Mutations in a minibinder against S-ribosylhomocysteine lyase

The target was S-ribosylhomocysteine lyase from a Candidatus Bathyarchaeota archaeon.

Target sequence: MQLESFSLDHTKIKAPYVRLSKRVAVPGSSYEISTFDFRLRTPNTELLTPKVTHSLEHLFAVALRAEFEEHQRDLQVLDVSPMGCRTGYYLTVLNPAGALPLSRATEAVRAMLPEALEIRELPGARLEMCGAYREHDFEQAREEIVRLTREEIVSLEKPPLLG

Starting minibinder sequence: QNYAELKTPEGRQRFARRIFREADELIRELQGGLPYDPAVKQRVRDLYAAFREMMRVDPANRQEYLEVYLRLIKVVDAQ

Predicted complex (target, then binder):
Amino acid sequence: MQLESFSLDHTKIKAPYVRLSKRVAVPGSSYEISTFDFRLRTPNTELLTPKVTHSLEHLFAVALRAEFEEHQRDLQVLDVSPMGCRTGYYLTVLNPAGALPLSRATEAVRAMLPEALEIRELPGARLEMCGAYREHDFEQAREEIVRLTREEIVSLEKPPLLG
Amino acid sequence: QNYAELKTPEGRQRFARRIFREADELIRELQGGLPYDPAVKQRVRDLYAAFREMMRVDPANRQEYLEVYLRLIKVVDAQ
């Protein structure tokens, strides 16, 4: 079996970037599902800690949705999920076909990062709202976002592939 | 917020100068003990939105907007 992520040559990329992981047409609809790889840390270097990873998941989930609600209301964020390797997130969006090219997804990521810094209290970090509500590091998650806002987040149009 | 002024380069420059000035003033006031009341909170929200918009529409100068925006966030966090 050959998953899309296994085709990426992780030794030839440098974070931070956004790339298109895949698109799937919704049968009988003018909508499609797009999954983007938002990579924060260069693979096989320094990983995010589990607590920072969890806090960023909450922050990105709120901030990315807010960004689309404000600017692109026909798009719906379906999921923000951390990669098992803790170097990035998959961003899954339901969008009208052709409405979310990689460049626009990258701009949304760039825009939601400073918006996330305006959040003064970690969203959803209560017992009733989170399966591991103590497993967070809000301060360090905010520091990671500051670092990302200062870097050029690349729209990785031609990812290096194995083969 | 009405950002009609941002449709031209000249309008963007005027707007940018204004929000830099307003942010500087608010930062100094907050550091000097201005109470963080509802009117001040609204000024903060308006400036946040304005800086975010400038980073989007004037990316060539993004770094300048970002540094003031981050300073404002840090000062507000101390409130």

All structures here were modelled, and all effects on binding were predicted from those models rather than measured.

Variant 1. Against the starting design, I73R was predicted to bind far worse. The original isoleucine, on binder helix 3, rested against target L117, whereas the arginine variant could not be placed on the target with confidence. The likely problem was that a long, charged side chain had replaced one partner in a hydrophobic contact. The starting design remained the running best.

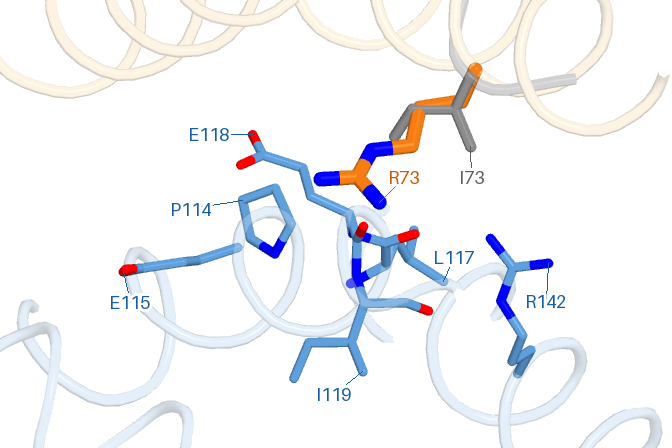
I73R laid onto the earlier pose, with the old side chain in gray, the new one in orange, and target P114, E115, L117, E118, I119 and R142 in blue. The close-ups each come from a single predicted structure, whose polar contacts are dashed; the text follows the consensus of the predictions, so the two can differ.

Variant 2. Following R62Y and I73R together, both on binder helix 3, predicted binding to the target was greatly reduced. Binder R62 had hydrogen-bonded to the backbone of target T149, and binder I73 had lain against target L117. No reliable pose emerged for the double mutant, which was discarded. Since I73R had done similar damage alone, this result said little about tyrosine at position 62.

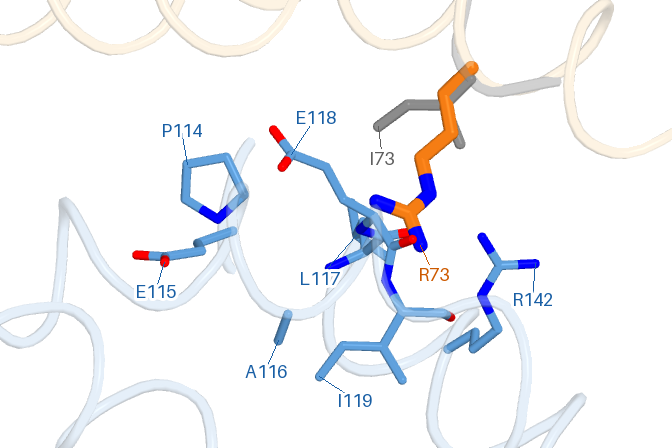
The I73R mutation of this variant, overlaid on the earlier pose beside target residues P114 to I119 and R142.

Variant 3. The Q63P substitution was predicted to enhance affinity for the target. The glutamine, near the start of binder helix 3, had only grazed target R150, and the proline made no lasting contact, so the contacts did not explain the gain. Proline is often tolerated in the first turn of a helix, and it may have steadied the local backbone. Q63P was carried forward in the new running best.

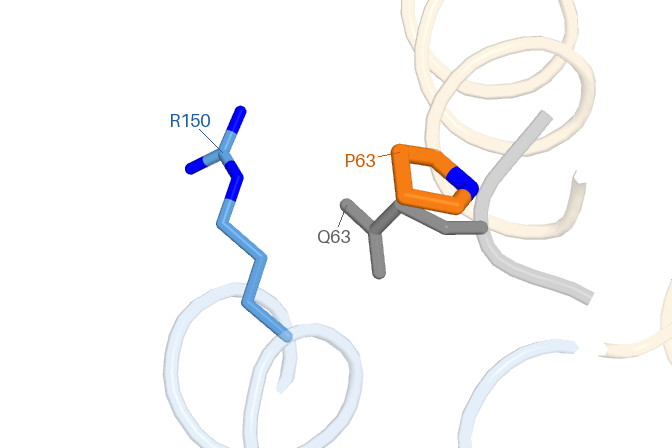
Q63P on the binder, shown with target R150.

Variant 4. Compared with the running best, R52W came out far worse in the prediction. R52, on binder helix 2, had lain along target E115 and formed salt bridges with both it and target E118. With tryptophan there, the model found no convincing placement. A bulky, neutral ring cannot pair with two carboxylates as arginine can, which plausibly accounted for the loss. The arginine stayed.

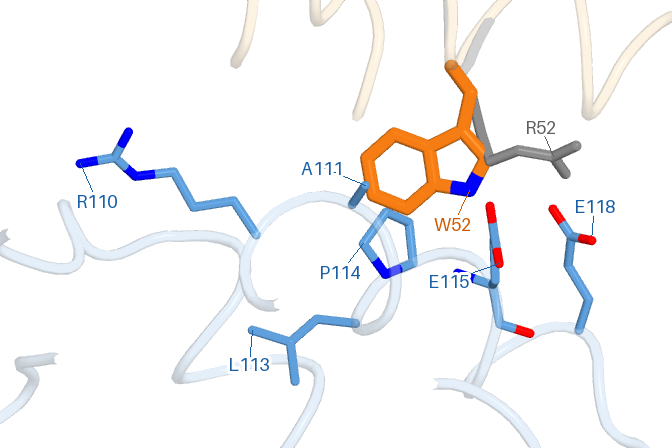
R52W laid onto the earlier pose, with target R110, A111, L113, P114, E115 and E118.

Variant 5. After R62V and L70R were introduced on binder helix 3, computed binding fell sharply. Binder R62 had supplied the hydrogen bond to the backbone of target T149, and binder L70 had sat against target V146; the variant had no dependable pose. A valine side chain cannot make that bond, and arginine is a poor match for a nonpolar neighbour. Either mutation could have been responsible, and neither was kept.

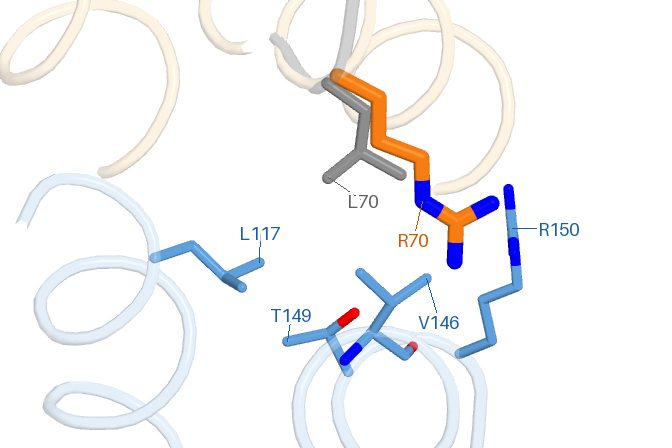
L70R superimposed on the earlier pose, near target L117, V146, T149 and R150.

Variant 6. The N2S substitution was essentially neutral with respect to predicted affinity. This position lies in a loop at the binder's N-terminus, where neither asparagine nor serine held a steady contact with the target. Exchanging small polar residues away from the interface would be expected to matter little, and the running best kept N2.

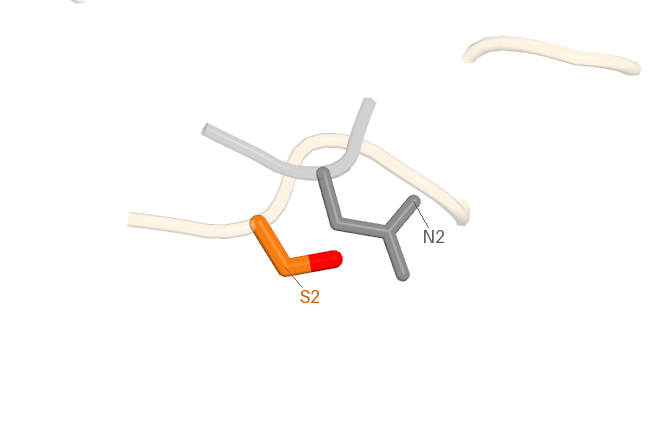
N2S on the binder, with no target residue near enough to be drawn.

Variant 7. Relative to the running best, R62G with L66Y was predicted to be much worse. On binder helix 3, R62 had bonded to the backbone of target T149, while L66 had fitted against target T149 and R150. The variant could not be positioned reliably. Glycine removes the side chain and tends to loosen a helix, and tyrosine may have been too large for the leucine's space, but the two effects could not be separated. Both mutations were dropped.

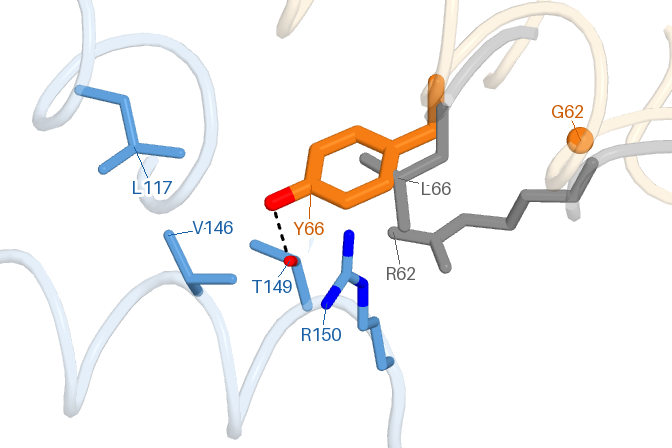
L66Y and R62G, shown with target L117, V146, T149 and R150.

Variant 8. Following R52Q, modelled binding to the target was greatly reduced. The salt bridges from this helix 2 arginine to target E115 and E118 were no longer possible, and no trustworthy pose was found. Glutamine is polar and much smaller than tryptophan, so bulk alone could hardly explain both failures at this position. Loss of the positive charge was the more likely common cause, and R52 was retained.

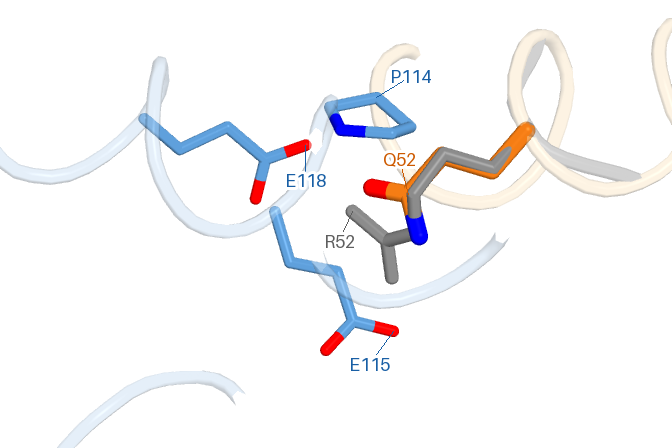
R52Q laid onto the earlier pose, beside target P114, E115 and E118.

Variant 9. The paired M55I and R62Y substitutions enhanced predicted affinity. On binder helix 2, M55 had only brushed target P114, whereas I55 settled against target A111. On helix 3, the hydrogen bond from R62 to the backbone of target T149 gave way to one from Y62 to the backbone of target R110, against which the tyrosine also packed. The surrounding interface adjusted too: binder R56, P59 and L66 gained contacts with target H71, E107 and P114, respectively. Meanwhile, binder R52 lost its salt bridge to target E115, binder L66 left target R150, and binder Y69 lost its hydrogen bond to the backbone of target P114. The added packing seemed to outweigh these losses, although neither mutation could be credited alone. Both joined Q63P in the running best.

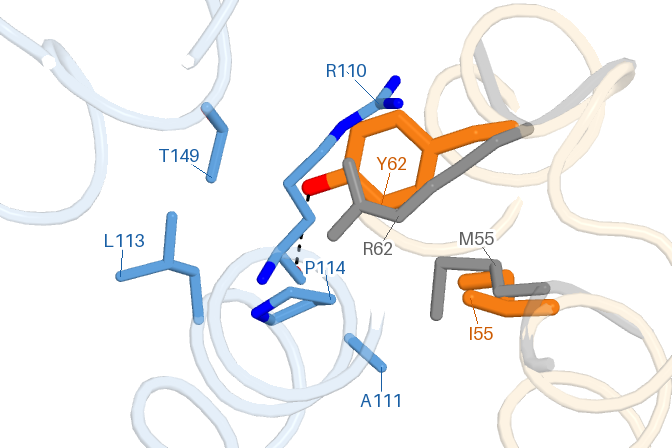
R62Y and M55I, with the old binder laid onto the new pose, near target R110, A111, L113, P114 and T149.

Variant 10. Set against this updated running best, I73R was predicted to bind far worse. Binder I73 had still been in contact with target L117, and arginine again left the complex without a credible pose. Seeing the same result in a different background strengthened the inference that this part of helix 3 needed a nonpolar side chain. The isoleucine was kept.

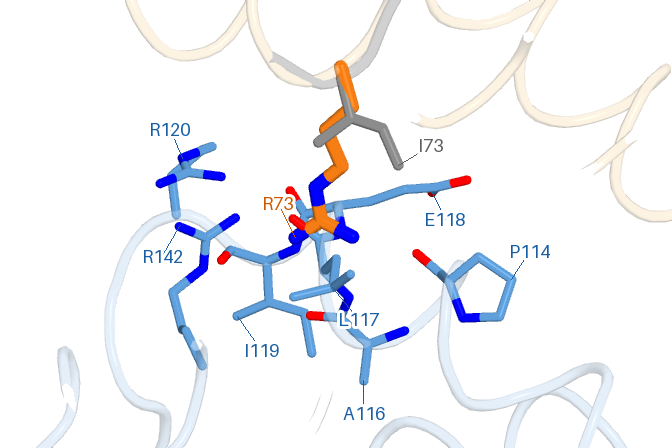
I73R overlaid on the preceding design's pose, with target residues including P114, L117, E118, R120 and R142.

Variant 11. After R56K, predicted binding to the target was about the same. The arginine on binder helix 2 had leaned on target H71. The lysine hydrogen-bonded to that histidine, formed a salt bridge with target E67 and touched target A111. Elsewhere, binder Y62 exchanged its contacts with target R110 for a hydrogen bond to the backbone of target T149, binder V76 gained packing against target R120, and binder P59 lost contact with target E107. Gains and losses apparently cancelled, even with a new salt bridge among them, and the mutation was not adopted.

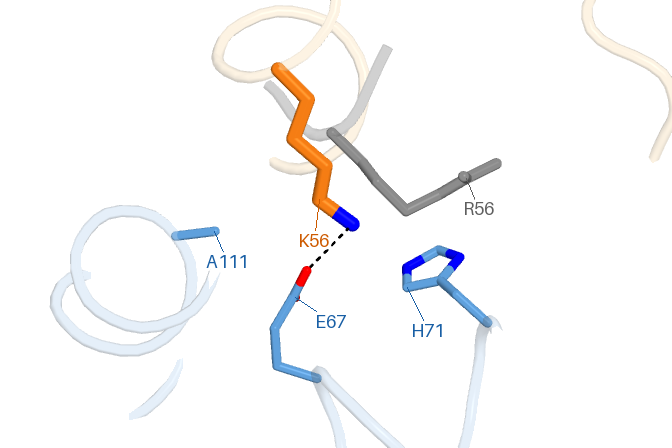
R56K, shown with target E67, H71 and A111.

Variant 12. The Y62K and L66Q substitutions together greatly reduced predicted affinity. On binder helix 3, Y62 had provided packing and a backbone hydrogen bond at target R110, and L66 had contacted target P114 and T149. The variant's placement was too uncertain to assign new contacts. Flexible polar side chains probably replaced the aromatic and aliphatic packing poorly, though the share due to each was unknown. The running best was unchanged.

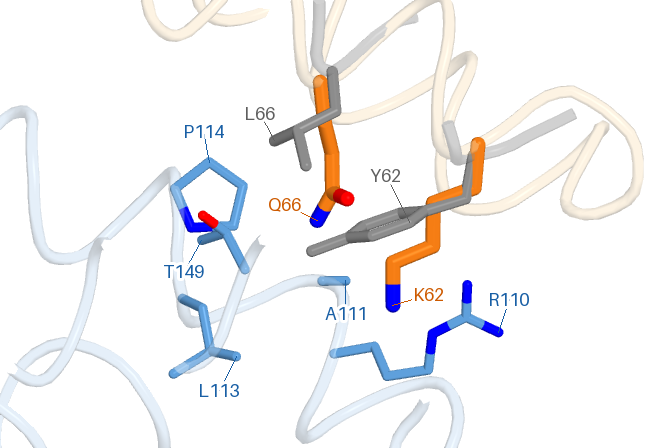
Y62K and L66Q laid onto the earlier pose, with target R110, A111, L113, P114 and T149.

Variant 13. In comparison with the running best, P59V was computed to be worse. The proline, in the loop between binder helices 2 and 3, had rested on target E107, while valine found no stable partner. That contact had also disappeared with R56K at no net cost, but here nothing was gained in return. Proline's rigidity may also have helped to shape the loop. P59 stayed.

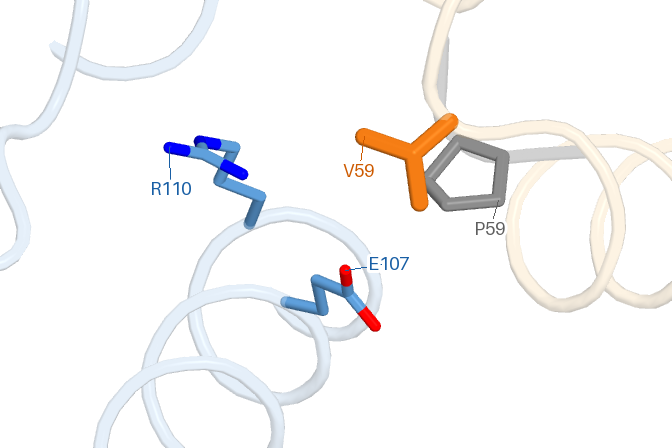
P59V, shown with target E107 and R110.

Variant 14. Following R56Y, predicted binding to the target was enhanced. Where the arginine on binder helix 2 had simply lain against target H71, the tyrosine packed against both target H71 and Q72 and hydrogen-bonded to the histidine's backbone. Binder R52 gained a salt bridge with target E70, and binder E53 gained a hydrogen bond to target H71, although it also came close to the like-charged target E70. Since lysine had brought no improvement, the broad ring with a polar tip seemed to suit this spot better than a positive charge. R56Y was carried into the running best.

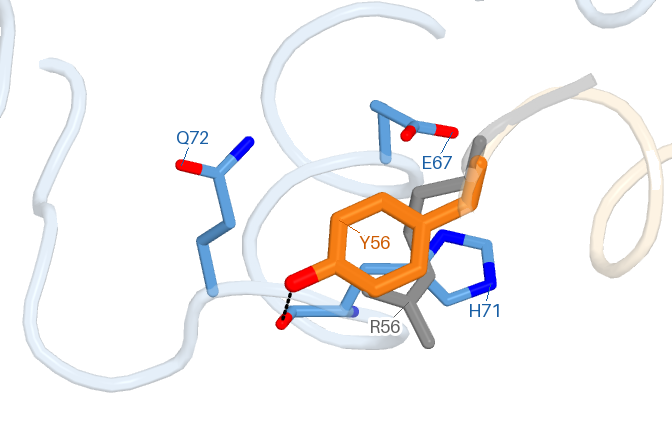
R56Y, shown with target E67, H71 and Q72.

Variant 15. The E53A and I55V substitutions, both on binder helix 2, were predicted to reduce affinity severely. Alanine relieved the close approach to target E70, but it also gave up the hydrogen bond to target H71 and made no steady contact of its own. Binder V55 still touched target A111, as the isoleucine had, and binder V76 gained packing against target R120. The lost hydrogen bond, the smaller side chain at position 55, or both may have mattered, but these modest changes did not fully explain so large a drop. Neither mutation was kept.

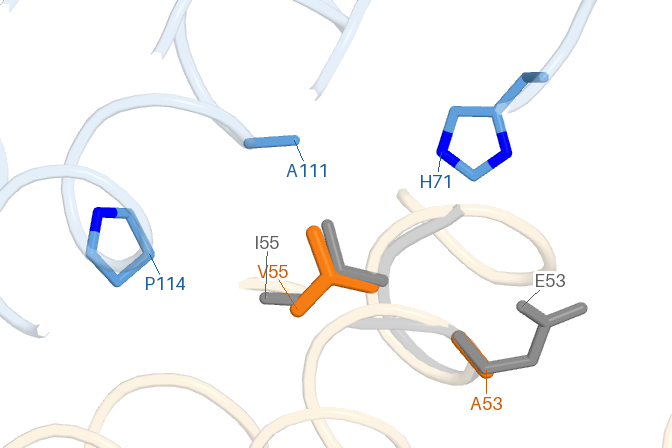
I55V and E53A, shown with target H71, A111 and P114.

Variant 16. Against the running best, Y48K was predicted to be far worse. The tyrosine on binder helix 2 had packed against target E118, and the lysine variant yielded no reliable pose. Although lysine might seem a natural partner for glutamate, the result suggested that the ring's packing mattered more here than an opposite charge. Y48 was retained.

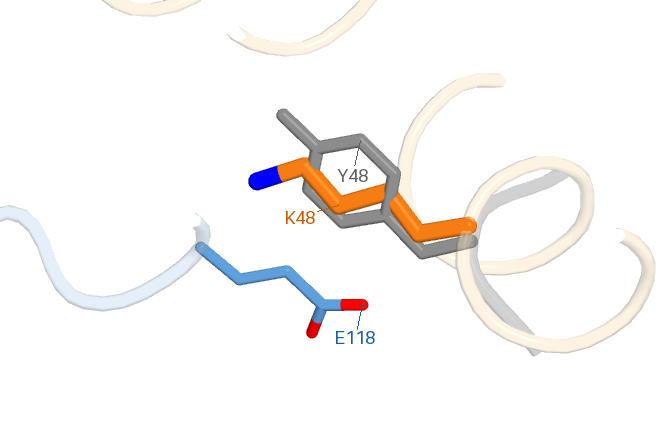
Y48K laid onto the earlier pose, beside target E118.

The best design overall was variant 14, carrying M55I, R56Y, R62Y and Q63P. It was predicted to bind far better than the starting design, and its interface was modelled with confidence.

Final sequence: QNYAELKTPEGRQRFARRIFREADELIRELQGGLPYDPAVKQRVRDLYAAFREMIYVDPANYPEYLEVYLRLIKVVDAQ

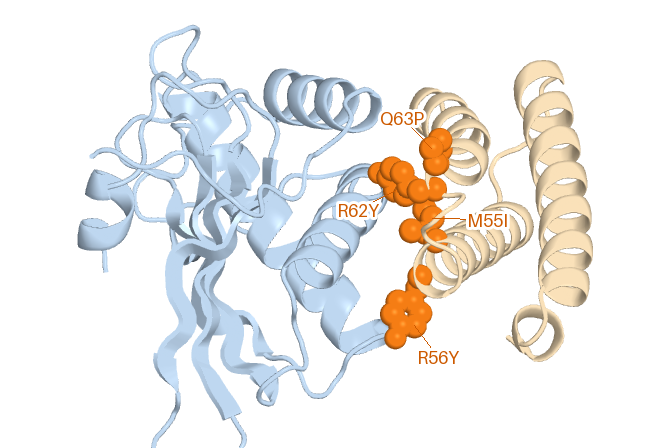
The whole final complex, with the target in pale blue, the binder in pale orange, and the side chains that differ from the start as orange spheres.

For this target, the predictions favored a binder that presented aliphatic and aromatic side chains along helices 2 and 3, with charges at particular sites. Binder I55, L66 and I73 supplied aliphatic packing at target A111, P114 and L117, respectively. Tyrosines at binder positions 56 and 62 combined packing with hydrogen bonds to the backbone of target H71 and R110, though the benefit of Y62 was seen only together with I55. Target E118 was met by binder Y48, Y69 and R52, and that arginine, which also paired with target E70, appeared to need its positive charge. Prolines were favored at binder positions 59 and 63. Binder V76 and D77 made polar contacts with target R120 and R142, respectively, but like binder Y69 they were never varied.

On the binder, the predictions argued against arginine at 73, neutral replacements at 52, lysine at 48 and valine at 59. Less certainly, because they came only in pairs, they also disfavored R62V with L70R, R62G with L66Y, Y62K with L66Q, and E53A with I55V. In general, they favored keeping the existing nonpolar contacts and the charge at position 52, then extending the interface with side chains able both to pack and to hydrogen-bond to the target's backbone.